The surface this nanobody covers is mostly a helical stretch near the C-terminus of a YopX domain-containing protein from Paenibacillus, together with a few neighbouring loops. It offers exposed aromatic and aliphatic side chains, bordered by polar ones.

Target sequence: MSVSHDSRKGDKIYVIEGFIAKPYFDEEDNFDIMASTRLDVGDSVEYIDWYDKYVGDNLYKNIQYKHHITGEILGAVETYFVTEEVWNGLLDYFKNSDA

Starting nanobody: QVQLQESGGGLVQAGGSLRLSCAASGRNVNLTIQGWFRQAPGKEREFVAAVFWSGSRAYYADSVKGRFTISRDNAKNTVFLQMNSLKPEDTAVYYCAGLTLKLQDGGYVPDVYWGKGTQVTVSS

The two are predicted to dock like this:
């Protein structure tokens, strides 16, 4: 059910936790990131691949994606995203919720 | 934990208008969906309206389409329900609800939070 498990290149995936978009590339391939783009819950992007990334000693699954407006190739931790299937089912789950 | 607090309920004559507010507070207040349900005495709770966090898509029950409008103020984590052309049949306790969704242990875990409710009474 995770994006890294279920997604294929070109799939639409949805943001479930807001964040500031950051480049995927290493810093030696510097591009001018003048438009610091915030992605918010409900924005969709194009899945490319997944990759492992260390933050300190900890290893996290990350998603390489193409920004839906700018076309930039970016990266962010997997837990910020859901698949389109999961996203489309959220309204039905909510509508049928019991207290 | 998310806490939801409704306000704006009251008594109004048929044909009138009322605006409900629902403020979200607490830890992890990023709600994927926020919306409204209502429950009249002796009836099951029913869906009224919902909006995604971005505000880009709003959904309504058929019984309120064209009369009610849901909107969101992301700066204050607040959702509004503008209720116009009110009918006696709209009389109910209105509950705010919100959904979070997080990836945990290889799966997505939904959680739904509810407010305490606010009474709306529409007189003939």
């Amino acid at each position: 059910m995770s994006v890294s498990h279920d997604s294929r290149k070109g799939d639409k995936i949805y943001v479930i936790e807001g964040f500031i978009a950051k480049p995927y590339f290493d810093e030696e391939d510097n591009f001018d990131i003048m438009a610091s783009t915030r992605l918010d819950v409900g924005d969709s992007v194009e899945y490319i691949d997944w990759y492992d990334k260390y933050v300190g000693d900890n290893l996290y699954k990350n998603i390489q994606y193409k920004h839906h407006i700018t076309g930039e190739i970016l990266g962010a931790v997997e837990t910020y995203f859901v698949t389109e299937e999961v996203w489309n089912g959220l309204l039905d789950y909510f509508k049928n919720s019991d207290a | 934990q998310v806490q939801l607090q409704e306000s704006g309920g009251g008594l109004v004559q048929a044909g009138g208008s009322l605006r409900l507010s629902c403020a979200a507070s607490g830890r992890n207040v990023n709600l994927t969906i926020q919306g409204w349900f209502r429950q009249a005495p002796g009836k099951e709770r029913e869906f009224v309206a919902a909006v995604f966090w971005s505000g880009s898509r709003a959904y309504y029950a058929d019984s309120v389409k064209g009369r009610f409008t849901i909107s969101r103020d992301n700066a204050k984590n607040t959702v509004f329900l503008q209720m116009n052309s009110l009918k006696p049949e709209d009389t109910a306790v209105y509950y705010c609800a919100g959904l979070t969704l997080k990836l945990q242990d290889g799966g997505y875990v939904p959680d739904v939070y509810w407010g305490k409710g606010t009474q709306v009474t529409v007189s003939s």

The structures, and every effect on binding described here, come from computer predictions rather than experiments. Numbering runs sequentially along each chain, not by an antibody scheme. Each round makes substitutions in the template, the best nanobody so far.

## Round 1: F52W, V112T

In CDR2, Phe52 rests on target Trp87, while Val112 in CDR3 touches target Tyr93 and Ser97. Predicted binding is essentially unchanged, so the template stays. Trp52 also reaches target Leu90, and Thr112 trades its Tyr93 contact for a hydrogen bond to Ser97. The gains and losses may simply cancel.

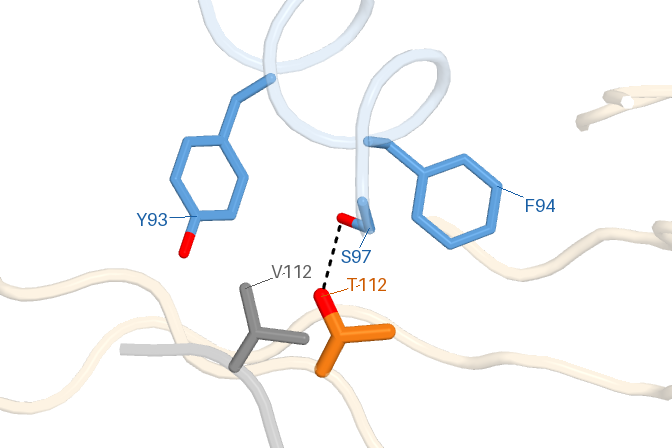
V112T beside target Tyr93, Phe94 and Ser97, with the old side chain gray, the new one orange and target residues blue. Here and below, any dashes link polar atoms that lie close in one sampled model; the text goes by what most predictions agree on, which may be fewer bonds.

## Round 2: I33T, G98A

Ile33 in CDR1 lies against target Leu90 and Phe94, and Gly98 in CDR3 grazes Phe94. The pair comes out behind in the prediction, with no reliable binding arrangement. A hydroxyl may suit this greasy patch poorly, or the added methyl at 98 may lack room.

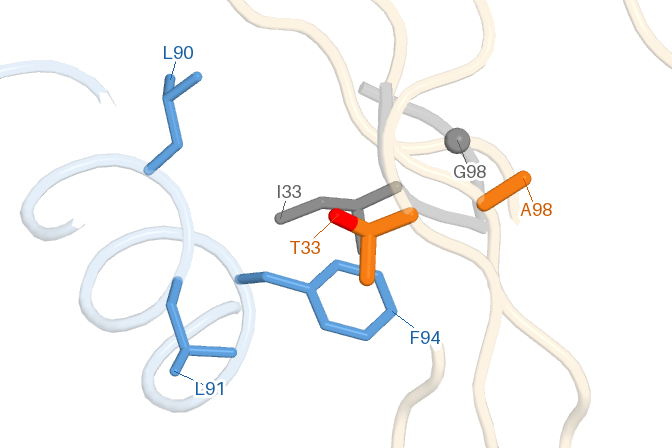
I33T and G98A near target Leu90, Leu91 and Phe94.

## Round 3: Q34S, S54G, L103N

Gln34 (CDR1) and Ser54 (CDR2) only brush target Phe94 and Val41, respectively, while Leu103 (CDR3) sits on target Thr79. The prediction is level with the template, which is kept. Ser34 and Asn103 preserve those contacts, and Gly54 has no steady partner, so little changes at the interface.

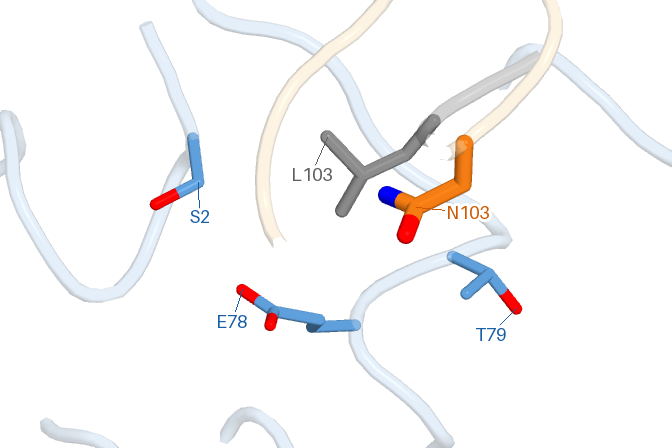
L103N with target Ser2, Glu78 and Thr79.

## Round 4: L99Y, G107S

Both sites are in CDR3, where Leu99 nestles against target Tyr93 and Phe94 and Gly107 has no regular contact. Predicted binding is weaker, and the complex cannot be modelled with confidence. Tyrosine may be too large for the space beside those two rings, though the serine could also contribute.

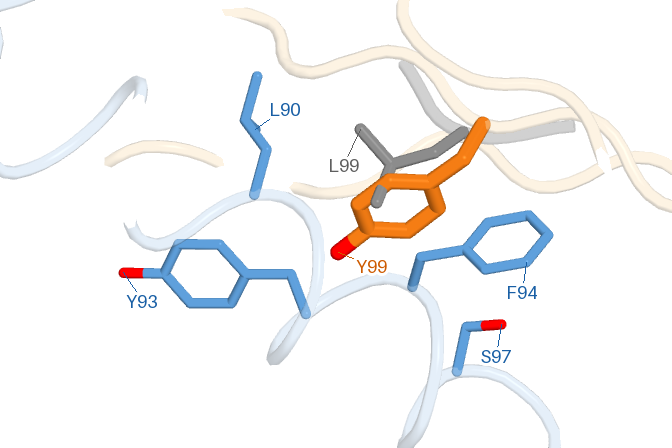
L99Y among target Leu90, Tyr93, Phe94 and Ser97.

## Round 5: S54F, A97L, L103F

Ser54 skims target Val41, Ala97 at the base of CDR3 meets target Phe94, and Leu103 contacts target Thr79. This variant falls behind in the prediction, and its placement is uncertain. All three substitutions add bulk, so crowding is plausible, but I cannot say where.

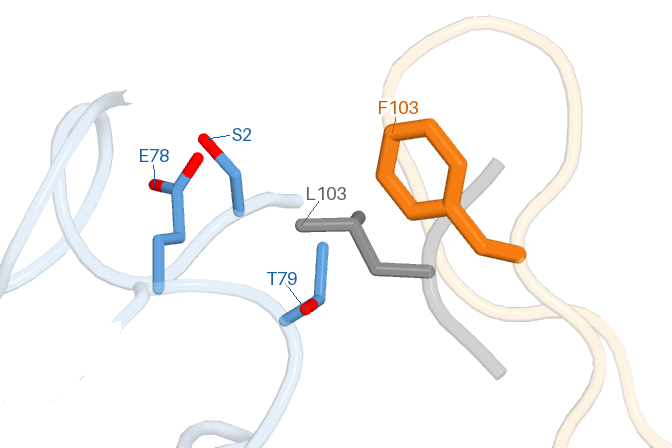
L103F near target Ser2, Glu78 and Thr79, with the variant superimposed on the template's pose.

## Round 6: T32A, V112T

Thr32 in CDR1 leans on target Trp87, and Val112 on target Tyr93 and Ser97. Predicted binding is stronger, and this becomes the template. Ala32 keeps the Trp87 contact, Thr112 only grazes Ser97, and the binder's Phe52 now reaches target Leu90. A smaller residue at 32 may let the loops settle closer, although neither substitution is tested alone.

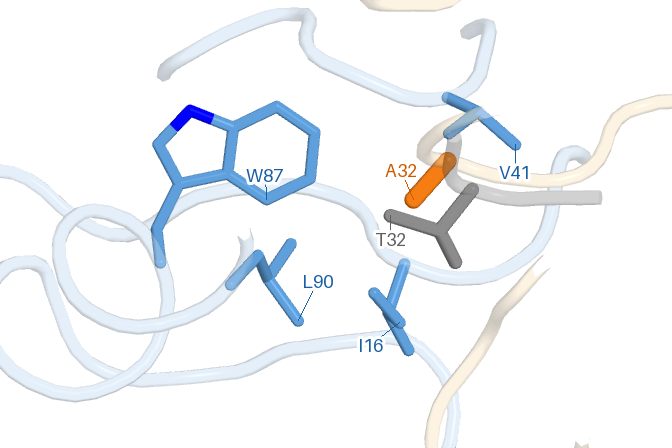
T32A with target Ile16, Val41, Trp87 and Leu90.

## Round 7: Q34S, L101V, L103N

Gln34 is at the fringe of target Phe94. In CDR3, Leu101 touches target Ile16 and Leu90, and Leu103 now spans target Ser2, Glu78 and Thr79. The variant comes out far behind in the prediction.

Val101 retains only Leu90. Asn103 keeps Thr79 and hydrogen-bonds to the backbone of target Phe81, while the binder's Tyr108 loses its own bond to that backbone. Shortening one CDR3 leucine while making the other polar probably costs too much packing.

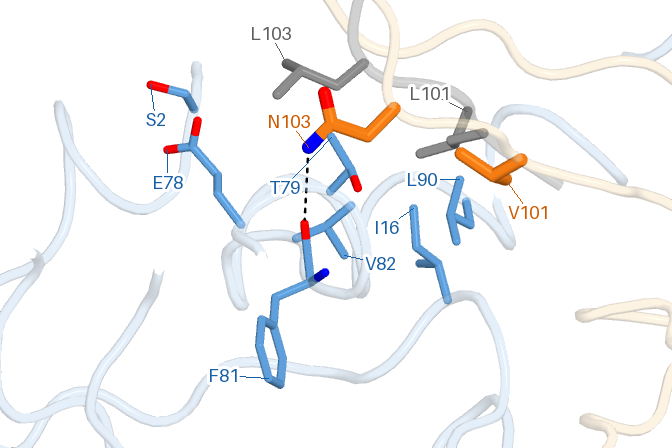
L103N and L101V with target Ser2, Ile16, Glu78, Thr79, Phe81 and Leu90.

## Round 8: V29F, F52W, W53R

Val29 in CDR1 has no stable contact. In CDR2, Phe52 covers target Trp87, Leu90 and Leu91, and Trp53 lies on target Val41. Here predicted binding weakens. Phe29 finds no partner and the other two keep their neighbours, but the binder's Tyr108 loses target Ser2 and its Phe81 hydrogen bond. Arginine may cover a valine less well than tryptophan does, though that leaves the distant losses unexplained.

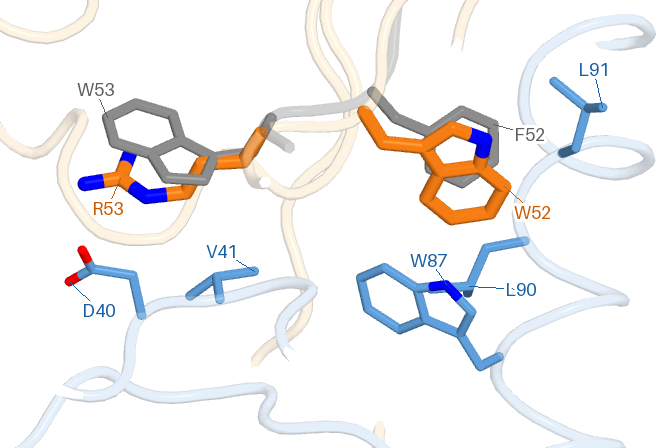
F52W and W53R near target Asp40, Val41, Trp87, Leu90 and Leu91.

## Round 9: F52W, S54G, A58T

All three are in CDR2. Phe52 contacts target Trp87, Leu90 and Leu91, Ser54 touches target Gly42, and Ala58 has no steady partner. The combination comes out ahead in the prediction and is carried forward.

Trp52 holds Trp87 and Leu91, Gly54 and Thr58 make no lasting contact, and the binder's Leu101 gains target Tyr93. Glycine might help the loop accommodate the larger ring. Since F52W and S54G have each appeared without a gain, context seems to matter.

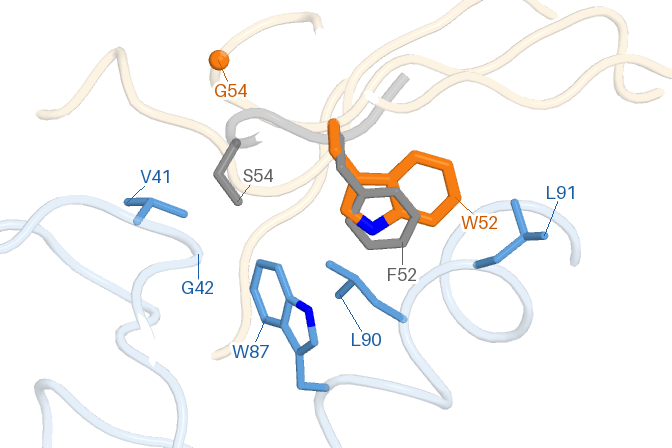
F52W and S54G near target Val41, Gly42, Trp87, Leu90 and Leu91.

## Round 10: N28Y, G35V, T100Y

In CDR1, Asn28 lacks a regular contact and Gly35 lies just within reach of target Phe94. Thr100 in CDR3 brushes target Ile16. Predicted binding is much weaker. Neither tyrosine engages the target. Val35 presses on Phe94, while framework Phe47 loses that ring and both it and the binder's Phe37 lose target Lys95. The valine likely intrudes on space the target helix needs.

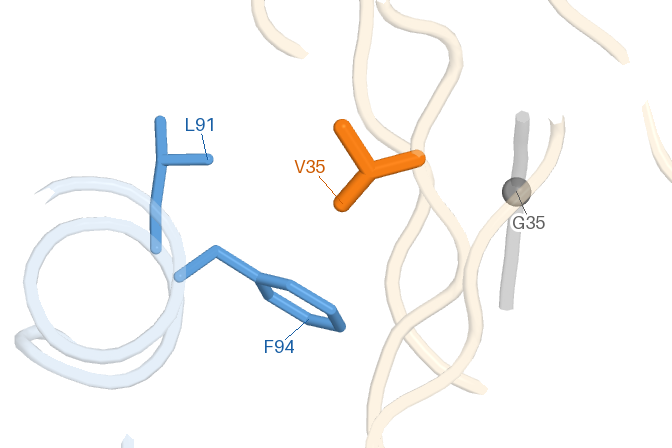
G35V next to target Leu91 and Phe94.

## Round 11: N28Y, Y59W, L101I

Asn28 has no steady partner, Tyr59 in CDR2 bridges target Leu91 and Lys95, and Leu101 meets target Ile16, Leu90 and Tyr93. The prediction puts this variant far behind. Trp59 loses Lys95, Ile101 loses Tyr93, and the binder's Trp53 gives up a hydrogen bond to target Asp40. New hydrogen bonds from CDR3 apparently do not make up for the altered shapes.

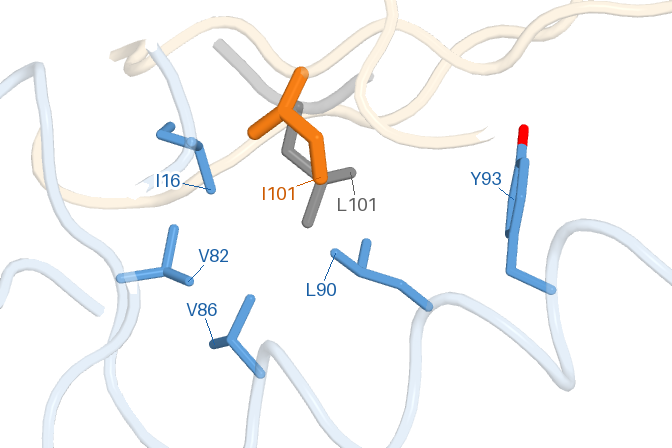
L101I with target Ile16, Val82, Val86, Leu90 and Tyr93.

## Round 12: I33L, L101V, L103N

Ile33 contacts target Leu90, Leu91 and Phe94. Leu101 sits on target Ile16, Leu90 and Tyr93, and Leu103 on target Ser2, Glu78 and Thr79. The result is weaker predicted binding.

The nanobody shifts, leaving Leu33 with only Phe94, Val101 without Tyr93, and Asn103 with only Thr79. CDR2 forms new hydrogen bonds around target Val41, but these seem a poor exchange for the lost packing.

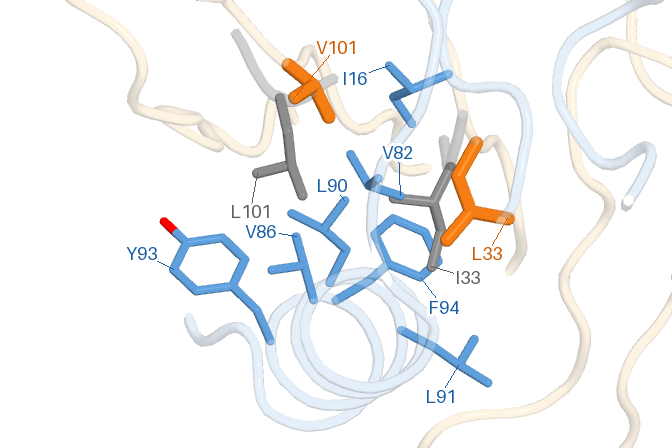
L101V and I33L near target Ile16, Leu90, Leu91, Tyr93 and Phe94.

## Round 13: L99I, P110K

In CDR3, Leu99 rests on target Tyr93 and Phe94, and Pro110 on Tyr93. Predicted binding is far weaker. Both replacements keep those contacts and Lys110 adds target Leu90, yet the binder's Leu101 loses target Ile16 and Tyr93. Removing the rigid proline or moving the branch point at 99 may reshape the loop.

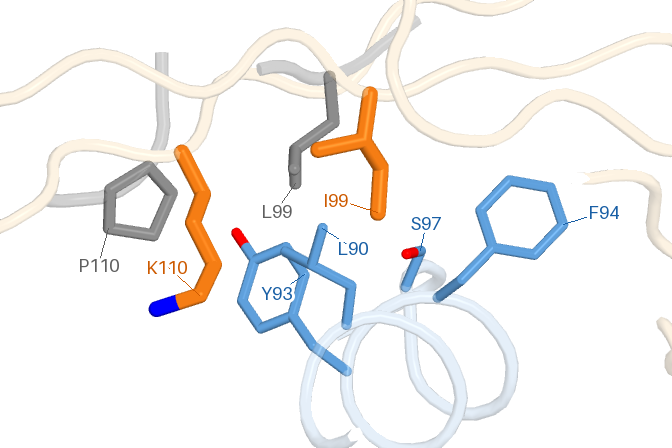
L99I and P110K with target Leu90, Tyr93, Phe94 and Ser97.

## Round 14: I33V, L101V, G107F

Ile33 touches target Leu90, Leu91 and Phe94, Leu101 touches target Ile16, Leu90 and Tyr93, and Gly107 has no consistent partner. This set comes out ahead in the prediction and becomes the template.

Val33 keeps Leu90 and Phe94, while Val101 now sits among target Ile16, Val82 and Val86. Phe107 picks up target Met1, and the binder's Leu99 gains Leu90. The nonpolar surfaces seem to repack together. L101V fared poorly in rounds 7 and 12, both times alongside L103N, so its value probably depends on its companions.

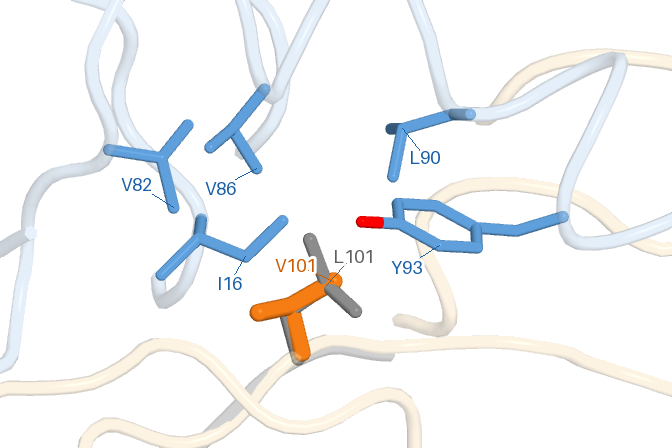
L101V among target Ile16, Val82, Val86, Leu90 and Tyr93.

## Round 15: V33I, R57L, T100I

Val33 lies on target Leu90 and Phe94, while Arg57 (CDR2) and Thr100 just reach target Trp87 and Ile16, respectively. Predicted binding becomes much weaker. Ile33 keeps the same partners, but Leu57 and Ile100 have none. The binder's Ala32 loses Trp87 and its Val101 loses target Val86. The extra bulk may disturb the repacked loops without burying anything useful.

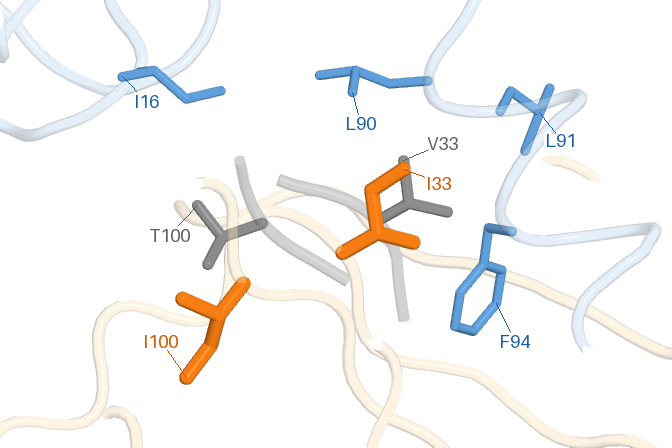
V33I and T100I near target Ile16, Leu90, Leu91 and Phe94.

## Round 16: N30D, A32P, G35R

Along CDR1, Asn30 skims target Arg38 and Val41, Ala32 meets target Trp87, and Gly35 grazes target Phe94. The trio lands far behind in the prediction. Pro32 adds contacts, but Asp30 sits near the likewise negative target Asp40. With Arg35 present, the binder's Phe37 and Phe47 both lose Phe94. Charge repulsion and crowding are both plausible causes.

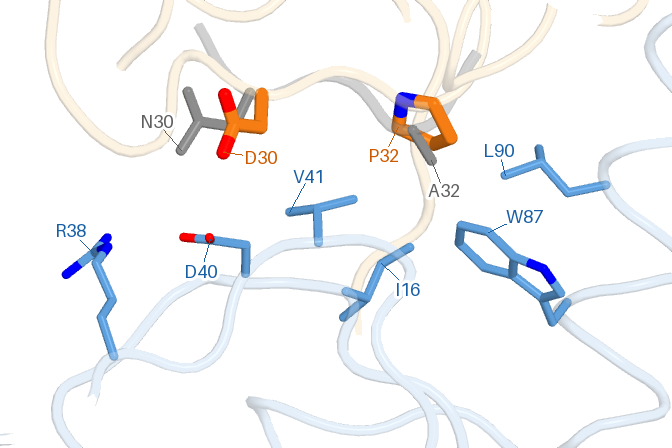
A32P and N30D near target Arg38, Asp40, Val41, Trp87 and Leu90.

## Round 17: Y59Q, G98K

Tyr59 spans target Leu91 and Lys95, and Gly98 makes marginal contact with target Phe94. Predicted binding is far weaker for this pair. Gln59 lets go of Leu91, Lys98 gains no partner, and the binder's Gly106 loses its backbone hydrogen bond to target Ser2. Losing the aromatic ring could hurt, as could forcing a long charged side chain into the base of CDR3.

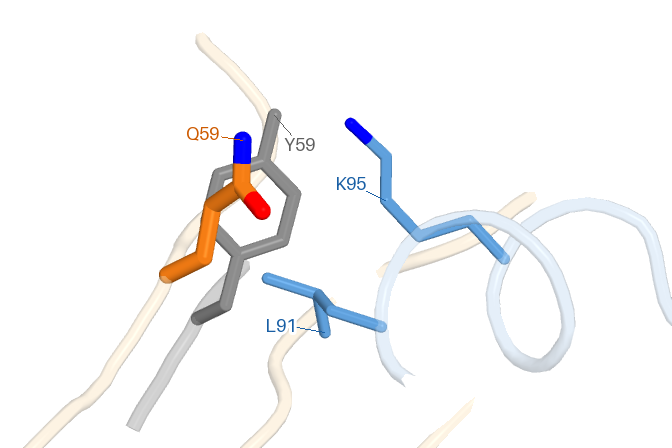
Y59Q beside target Leu91 and Lys95.

## Round 18: G35I, T100S, G106L

Gly35 and Thr100 lightly touch target Phe94 and Ile16, respectively, and Gly106 in CDR3 pairs backbone to backbone with target Ser2. The variant comes out far behind in the prediction, with no trustworthy complex to inspect. Isoleucine may crowd Phe94, and leucine may hinder the close backbone approach at 106.

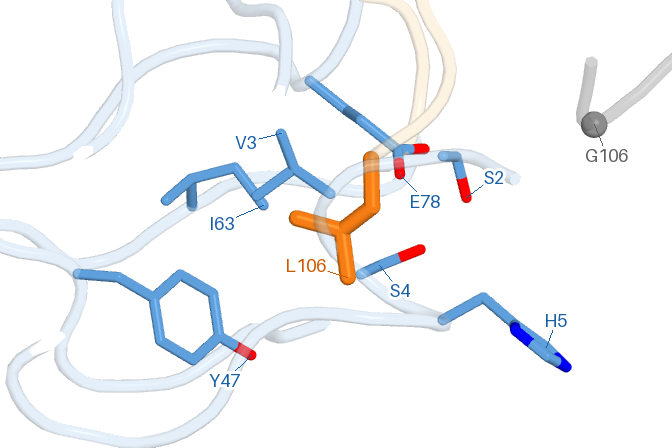
G106L near target Ser2, Val3, Ser4, His5 and Glu78, with the variant overlaid on the template's pose.

## What the predictions favor

The best design overall is the round 14 template, carrying T32A, I33V, F52W, S54G, A58T, L101V, G107F and V112T. Its predicted binding is much stronger than the starting nanobody's, and its interface is modelled with confidence.

Final nanobody: QVQLQESGGGLVQAGGSLRLSCAASGRNVNLAVQGWFRQAPGKEREFVAAVWWGGSRTYYADSVKGRFTISRDNAKNTVFLQMNSLKPEDTAVYYCAGLTVKLQDGFYVPDTYWGKGTQVTVSS

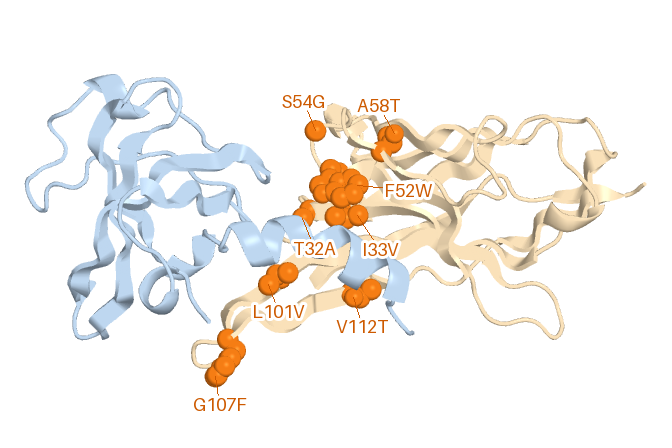
The final complex, with the target pale blue, the binder pale orange and side chains that differ from the start as orange spheres.

The predictions favor a close nonpolar fit around the target's Trp87, Leu90, Leu91, Tyr93 and Phe94. On the binder, that means small residues at 32, 33, 50 and 97, leucine at 99 and proline at 110. Aromatics at 37, 47, 52 and 59 cover the helix, with Trp53 on target Val41 and Trp114 on the target's tail.

CDR3 supplies a second grip. Val101 fits among target Ile16, Val82 and Val86, Leu103 lies on target Thr79, and Phe107 meets target Met1. The binder's Gly106 and Tyr108 hydrogen-bond to the target backbone.

Avoid side chains at binder positions 35 and 98 beside target Phe94, and be wary of replacing Tyr59, Leu99 or Thr100 or putting negative charge near target Asp40. Every substitution here has companions, so these preferences are inferences, but extra bulk or hydrogen bonds generally do not pay in the predictions when existing packing is lost.